Designing a minibinder against a RelE/StbE family toxin

The surface our binder covered was built mostly from the target's helices, with a strand along one edge. In the middle lay a hydrophobic patch of phenylalanines, valine, leucine and isoleucine, ringed by charged and polar side chains. The target was a type II toxin-antitoxin system mRNA interferase toxin of the RelE/StbE family, from Bacteria candidate phyla.

The target sequence was: MTIDIEHSPQFDKHFKKRISENDKLTKQFVQRLNYFIDNPKHPLLKDHLLTRNKTGLRSFSINGDLRVIYKIINENKVLFYDIGSHNQVY

The starting design, a minibinder of 67 residues, was: SEEEREAKLLRLIMEFFKATLYLDGDEEVTPKKRRRALRRARRIHRALITGTEVDIAEEAAEEAADQ

Backbone model:
């Protein structure tokens, strides 16, 4: 069963600005997205809950610097909230 | 299944690239810009699936053909 992924306007804006014009970063994003839809707990994703506040936001890694910030909506759906480097998304 | 996951991945990539077209509020989205965005999404997906690099030369040739 595949997970349904929605994406916020903020994610779309930052994906365009930070990722989409760079072929290498885009390919890395797509590789990690493929891992994520197969198994969100894949070790390379380093998936974890953000401890800063009570929003329930989670993070998975694209590379050593870039990550996706997302929220679980229900058992079959997540919302991609933001994408960028550590300093950009925190 | 694997086929379902690969199809889902391609659809998501296309969605993400399509969404970027409508973020420049003052710019008109032309059929050419849409075709370029979707072609790039398919090329990157293909590169991942085949374990190869993105073919920049093929992309440039397709852009020239759209002129």
């Amino acid at each position: 069963m595949t997970i349904d992924i929605e994406h916020s306007p903020q994610f779309d804006k930052h994906f365009k600005k930070r990722i989409s014009e760079n072929d290498k970063l885009t390919k890395q994003f797509v590789q990690r997205l493929n891992y994520f839809i197969d198994n969100p707990k894949h070790p390379l994703l380093k998936d974890h809950l953000l401890t800063r506040n009570k929003t329930g936001l989670r993070s998975f890694s694209i590379n050593g610097d870039l990550r996706v910030i997302y929220k679980i909506i229900n058992e079959n759906k997540v919302l991609f909230y933001d994408i960028g480097s550590h300093n950009q998304v925190y | 299944s694997e086929e379902e996951r690969e199809a889902k991945l391609l659809r998501l990539i296309m969605e993400f690239f399509k969404a970027t077209l409508y973020l420049d509020g003052d710019e008109e989205v032309t059929p050419k810009k849409r075709r370029r965005a979707l072609r790039r999404a398919r090329r990157i997906h293909r590169a991942l699936i085949t374990g190869t690099e993105v073919d920049i030369a093929e992309e440039a040739a397709e852009e020239a053909a759209d002129q």

Every structure and every shift in binding here was computed, and none was checked by experiment.

The binder's first helix laid L9, L12, I13 and F16 across the hydrophobic patch, and its second helix added R40, I44 and L48 alongside. Each step made one or more replacements in the best design so far, which I will call the reference.

The first step was L48V, and the model suggested that it greatly enhanced recognition of the target. The leucine, in the second helix, had rested against the target's V30 and Q31, and the valine kept those partners. Elsewhere, the binder's F17 gained contact with the target's F15. Perhaps the shorter hydrophobic side chain let the helices settle more snugly. This design became the reference.

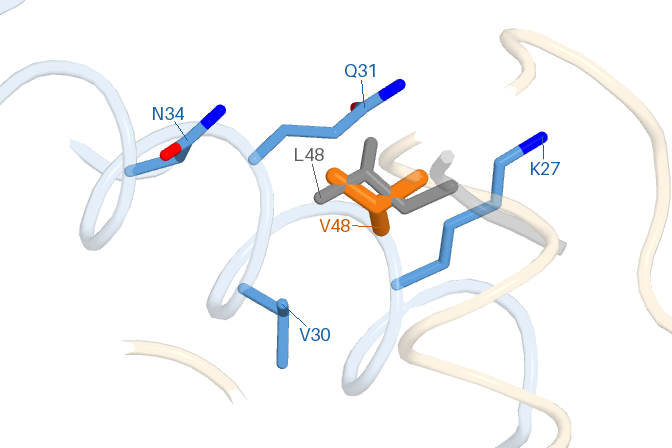
L48V with target residues K27, V30, Q31 and N34, showing the old side chain in gray, the new one in orange and the target's residues in blue. Only one of the repeated predictions is pictured each time, with dashes for its possible hydrogen bonds; a bond that most other predictions lack is treated as absent in the text.

The sequence containing R5K+E15L+L23F was predicted to bind more loosely. All three sat in the first helix. Lysine kept the salt bridge to the target's D38 but lost arginine's hydrogen bond to N34 and its packing against I37 and D38. L15 let go of the target's H7, while F23 added the target's P9 and K13 to D12 and K16. No single replacement could be blamed, and the reference stood.

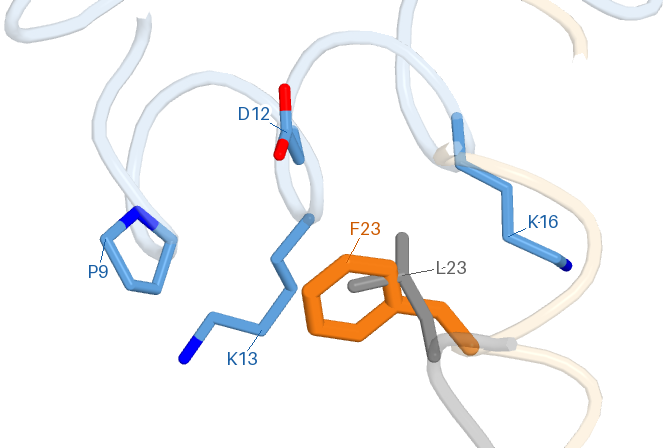
L23F with target residues P9, D12, K13 and K16.

T52D left the modelled binder no more or less sticky toward the target. This loop residue hydrogen bonded to the target's K27 through its backbone, which aspartate could do just as threonine had. The new negative charge formed no salt bridge with that lysine, and the replacement was not kept.

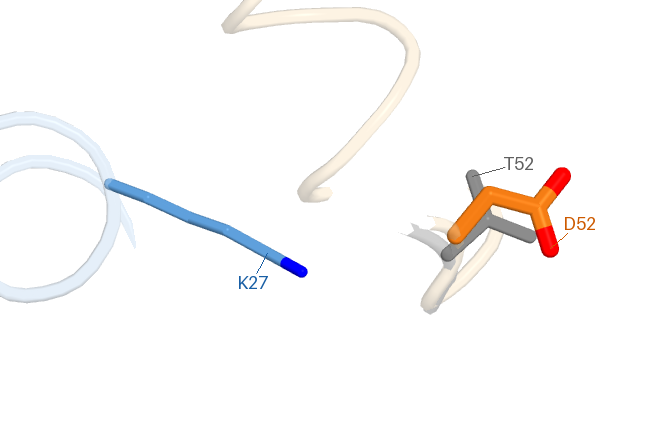
T52D beside the target's K27.

Next came F16L, which the model suggested had little effect on recognition. The phenylalanine lay at the heart of the interface, among the target's H7, F11, F15, F29 and F80. Leucine still reached H7, F11 and F29, though the binder's A19 slipped off the target's D12. A smaller hydrophobic group apparently filled enough of this aromatic hollow, but the reference retained F16.

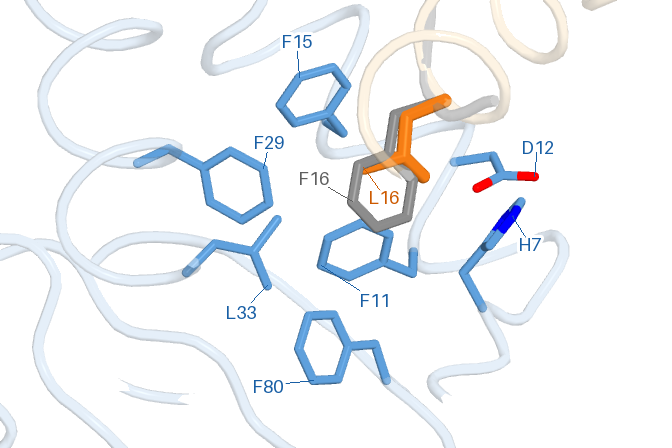
F16L among target residues H7, F11, F15, F29, L33 and F80.

With P31E, the sequence was predicted to bind about as tightly as before. Neither proline nor glutamate made lasting contact with the target from this position in the second helix. The binder's V54 picked up the target's K27, to no evident benefit, and the proline stayed.

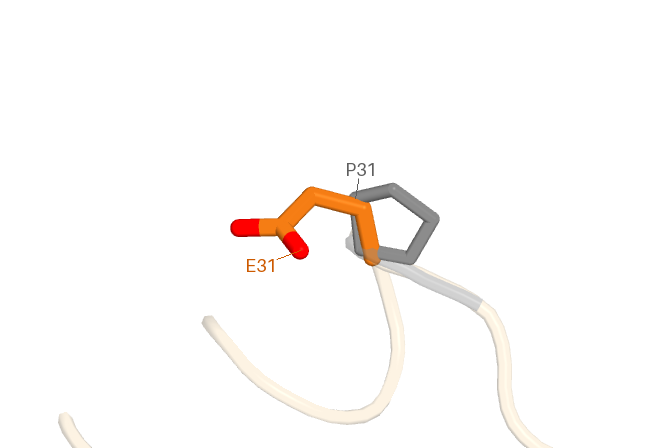
P31E, with no target residue near enough to be drawn.

T52G made no real difference to the binder's computed stickiness. Glycine removed the loop residue's side chain altogether, yet the backbone hydrogen bond to the target's K27 survived. That suggested the threonine side chain had been contributing little. The reference did not change.

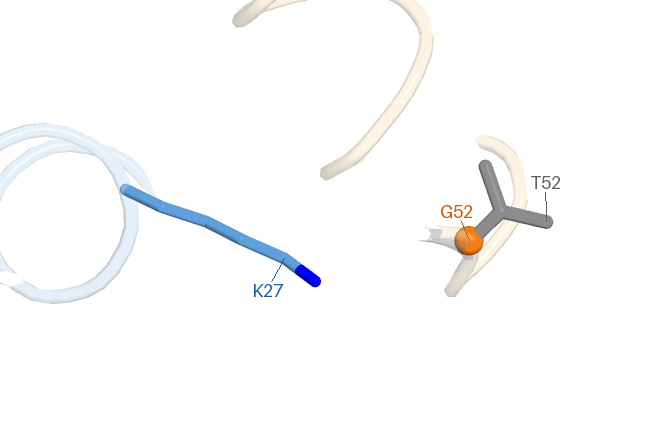
T52G beside the target's K27.

For R5V, the model indicated much the same recognition. Valine, early in the first helix, gave up the hydrogen bond to the target's N34 and the salt bridge to D38, but still leaned on I37 and D38. The binder's K8 and L12 both gained contact with the target's I37, so extra packing may have offset the polar losses. R5 remained.

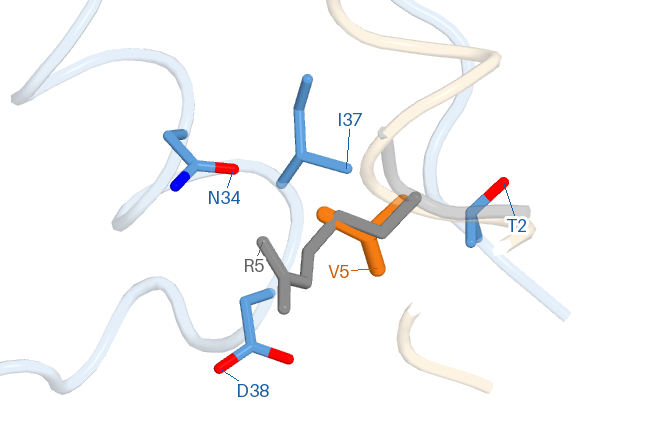
R5V with target residues T2, N34, I37 and D38.

The sequence carrying K8R bound with essentially unchanged tightness in the prediction. From the first helix, lysine had touched the target's T2 and hydrogen bonded to the backbone of I3. Arginine, another long, positive hydrogen bond donor, did the same and also reached the target's I37. It was not carried forward.

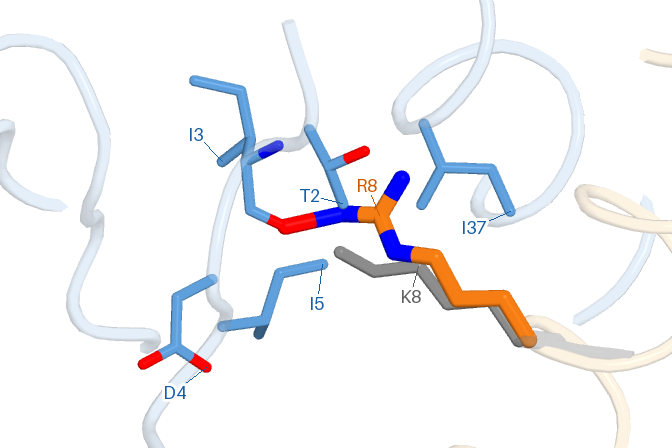
K8R with target residues T2, I3, D4, I5 and I37.

R40T rendered the binder neither more nor less sticky, by the calculation. The arginine had reached from the second helix to hydrogen bond with the backbone of the target's S20 and form a salt bridge with D23. Threonine held on to neither. Such polar pairings compete with water, which may be why they seemed dispensable. The reference kept R40.

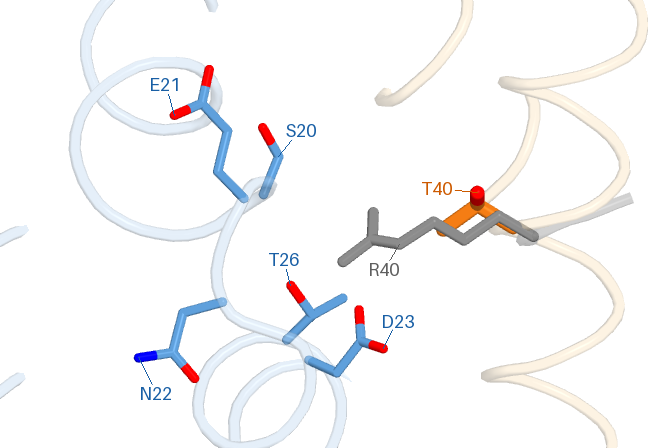
R40T with target residues S20, E21, N22, D23 and T26.

The model suggested that T52Y did not appreciably affect recognition. With tyrosine in the loop, the backbone hydrogen bond to the target's K27 disappeared, and the ring found no stable partner. Even that bond therefore looked optional. The tyrosine was set aside.

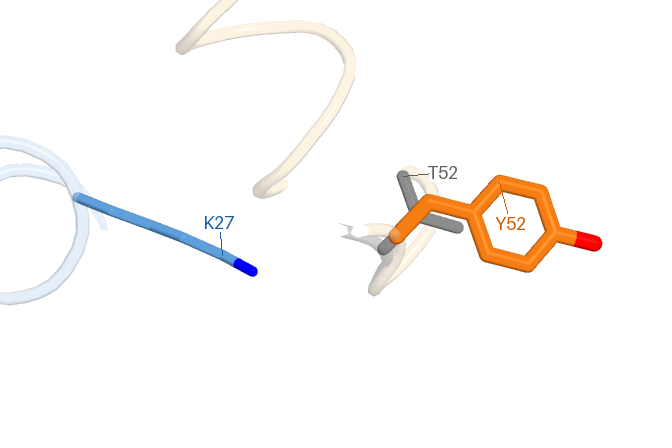
T52Y beside the target's K27.

The sequence with E15L alone was expected to bind as tightly as the reference. Leucine could not make glutamate's hydrogen bond to the target's H7, but this time it stayed against the ring. It was not adopted, though it did suggest that the earlier setback with R5K+E15L+L23F came from the other replacements or from the combination.

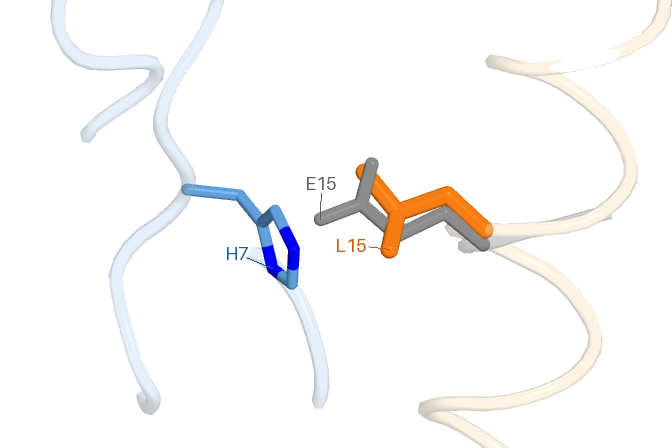
E15L beside the target's H7.

V48S made the modelled binder less sticky toward the target. Serine still touched the target's V30 but lost Q31. The binder's I44 also came off the target's V30, and its F17 off the target's F15, although its V54 gained the target's D23. Taking leucine, valine and serine together, position 48 seemed to prefer a side chain both compact and hydrophobic. Valine stayed.

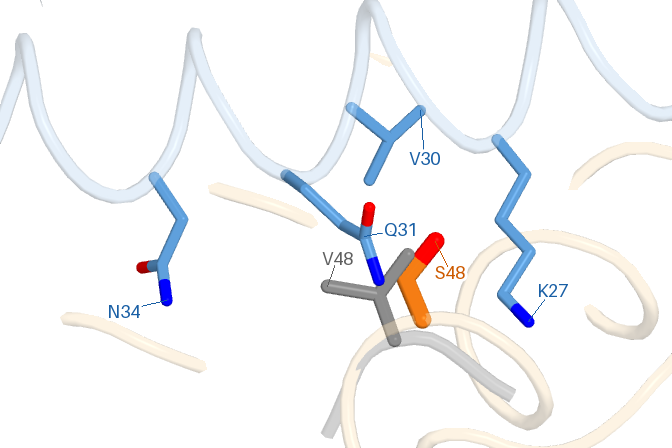
V48S with target residues K27, V30, Q31 and N34.

Then came K18L, and the model suggested that it enhanced recognition. Neither the lysine nor the leucine had a persistent contact with the target, so the contacts did not explain the result. Leucine favors helices and might have steadied the first helix, but that was only a conjecture. The new reference carried L48V+K18L.

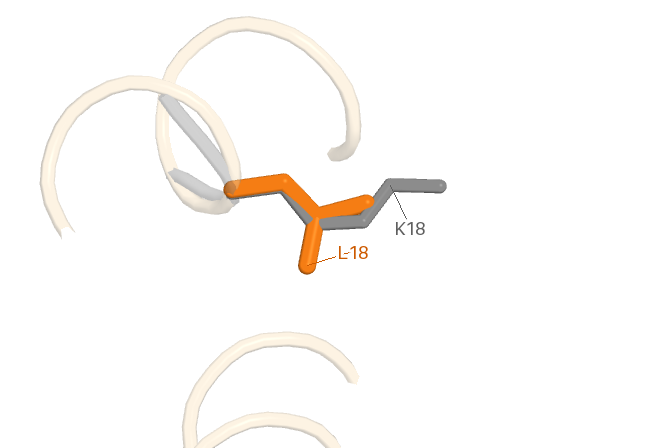
K18L, with no target residue close enough to appear.

The sequence containing L12T+T20Y+R40Q was predicted to bind far more loosely. In the first helix, T12 kept the target's L33 but lost I5, and Y20 kept the target's K16 but traded F15 for S20. Q40 exchanged arginine's bonds for a hydrogen bond to the target's D23. The binder's F16 also lost the target's L33, while its K8 gained the target's I37. Since R40T had been tolerated, disturbed hydrophobic packing along the first helix seemed the likelier cause, though no replacement was isolated. None was kept.

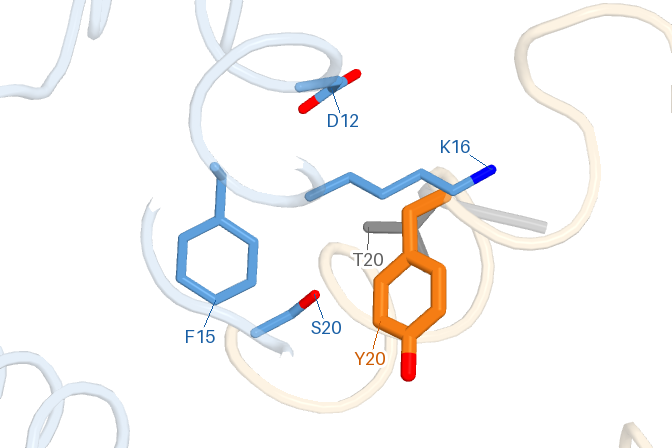
T20Y with target residues D12, F15, K16 and S20.

K8R, now made in the reference containing L18, left the computed stickiness about where it was. Arginine preserved the hydrogen bond to the backbone of the target's I3 and added packing against T2, I3 and I37. More contact at this edge again brought no clear reward, so lysine remained.

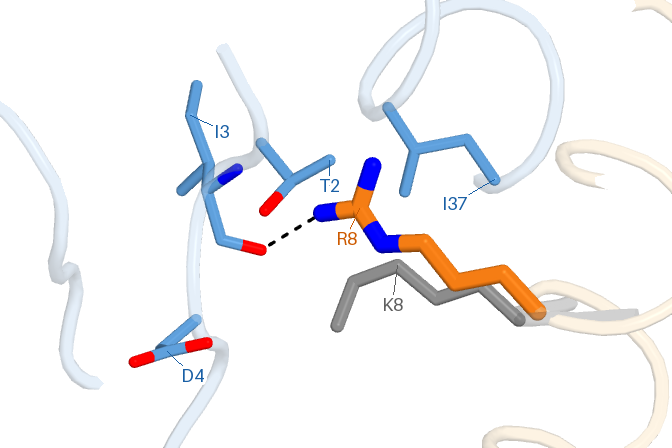
K8R with target residues T2, I3, D4 and I37.

The model suggested that L12V+I13V+L23K hindered recognition. Along the first helix, V12 held the target's L33 but fell short of I5, V13 still met the target's V30, and K23 kept the target's D12 but lost K16. The binder's K8 gained the target's I37. Shortening residue 12 may have mattered, as may placing a positive charge near the target's lysines, but this step could not separate them. The reference stood.

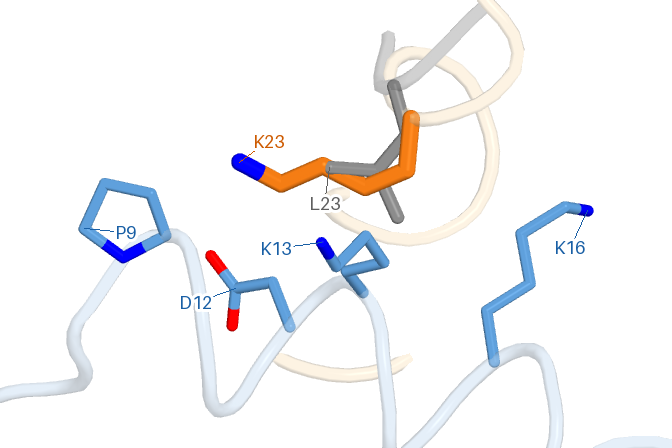
L23K with target residues P9, D12, K13 and K16.

The sequence with E15R was computed to bind with similar tightness. In this reference, the glutamate only grazed the target's H7. Arginine instead formed a hydrogen bond to the backbone of the target's I5 and a salt bridge with E6. The cost of ordering a flexible side chain and stripping away its water may have cancelled those gains, and E15 stayed.

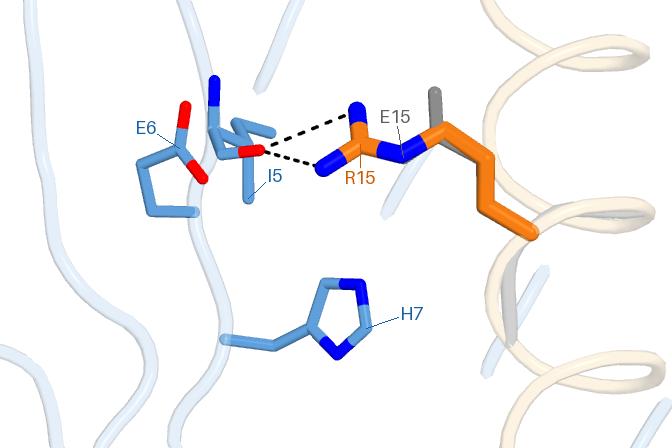
E15R with target residues I5, E6 and H7.

I13T+F17L+L23A rendered the binder stickier toward the target in the prediction. Each replacement made a side chain in the first helix smaller. T13 only brushed the target's V30, where isoleucine had packed; L17 kept the target's F15 but released T26; and A23 still met the target's D12 and K16. Meanwhile, the binder's K8 gained the target's I37, and its I44 gained the target's D23. Less bulk may have let the helix seat better, but the credit belonged to the set, which entered the reference together.

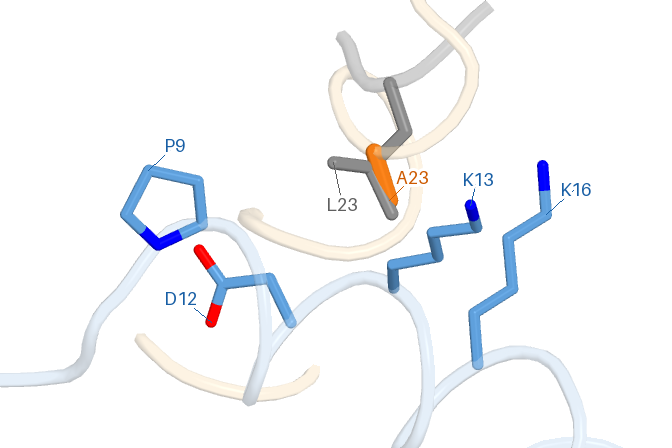
L23A with target residues P9, D12, K13 and K16.

For A47E, the model suggested no clear change in recognition. Alanine, in the second helix, had rested against the target's K27, and glutamate added a salt bridge to it. The binder's R43 also paired with the target's D23. However, the binder's I44 and V54 came away from that aspartate, and its T52 lost the backbone bond to the target's K27. Gains and losses seemed to balance, and alanine stayed.

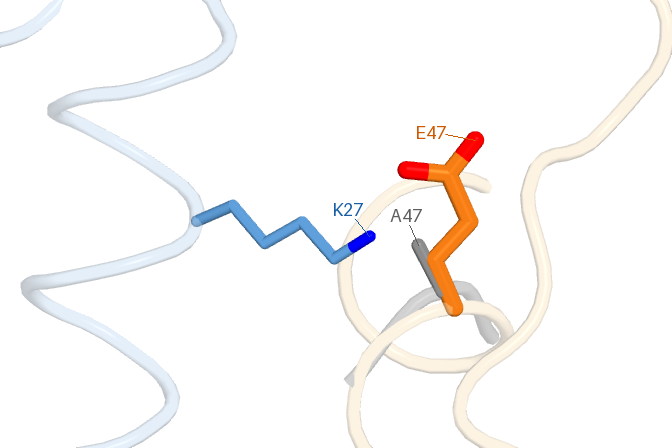
A47E beside the target's K27.

The best design overall carried I13T+F17L+K18L+L23A+L48V. It was predicted to bind far better than the start, and its interface was modelled with confidence.

Its sequence was: SEEEREAKLLRLTMEFLLATLYADGDEEVTPKKRRRALRRARRIHRAVITGTEVDIAEEAAEEAADQ

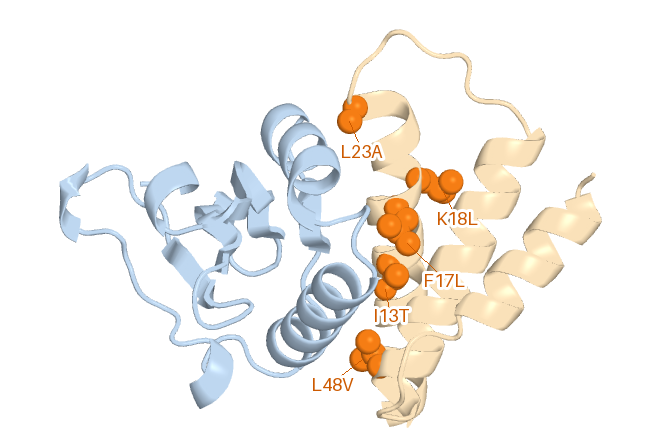
The whole final complex, with the target in pale blue, the binder in pale orange and the side chains that differ from the start as orange spheres.

So what did this target want from a binder? The predictions favored a hydrophobic center, with the binder's L9 on the target's V30, L33 and I37, its L12 on the target's I5 and L33, and its F16 among the target's aromatic rings. L9 was never varied, and leucine served about as well at position 16. The clearest preference was for compact, hydrophobic valine at binder position 48, against the target's V30 and Q31. The smaller T13, L17 and A23 were favored as a group, and leucine at 18 helped without any lasting target contact.

Around the rim, the predictions were permissive. Binder positions 5, 8, 15, 40, 47 and 52 each tolerated replacement, and adding salt bridges there brought no clear gain. They argued against bulkier leucine or polar serine at 48. More tentatively, because these came only in combinations, they also argued against shortening L12, putting tyrosine at 20, or placing phenylalanine or lysine at 23.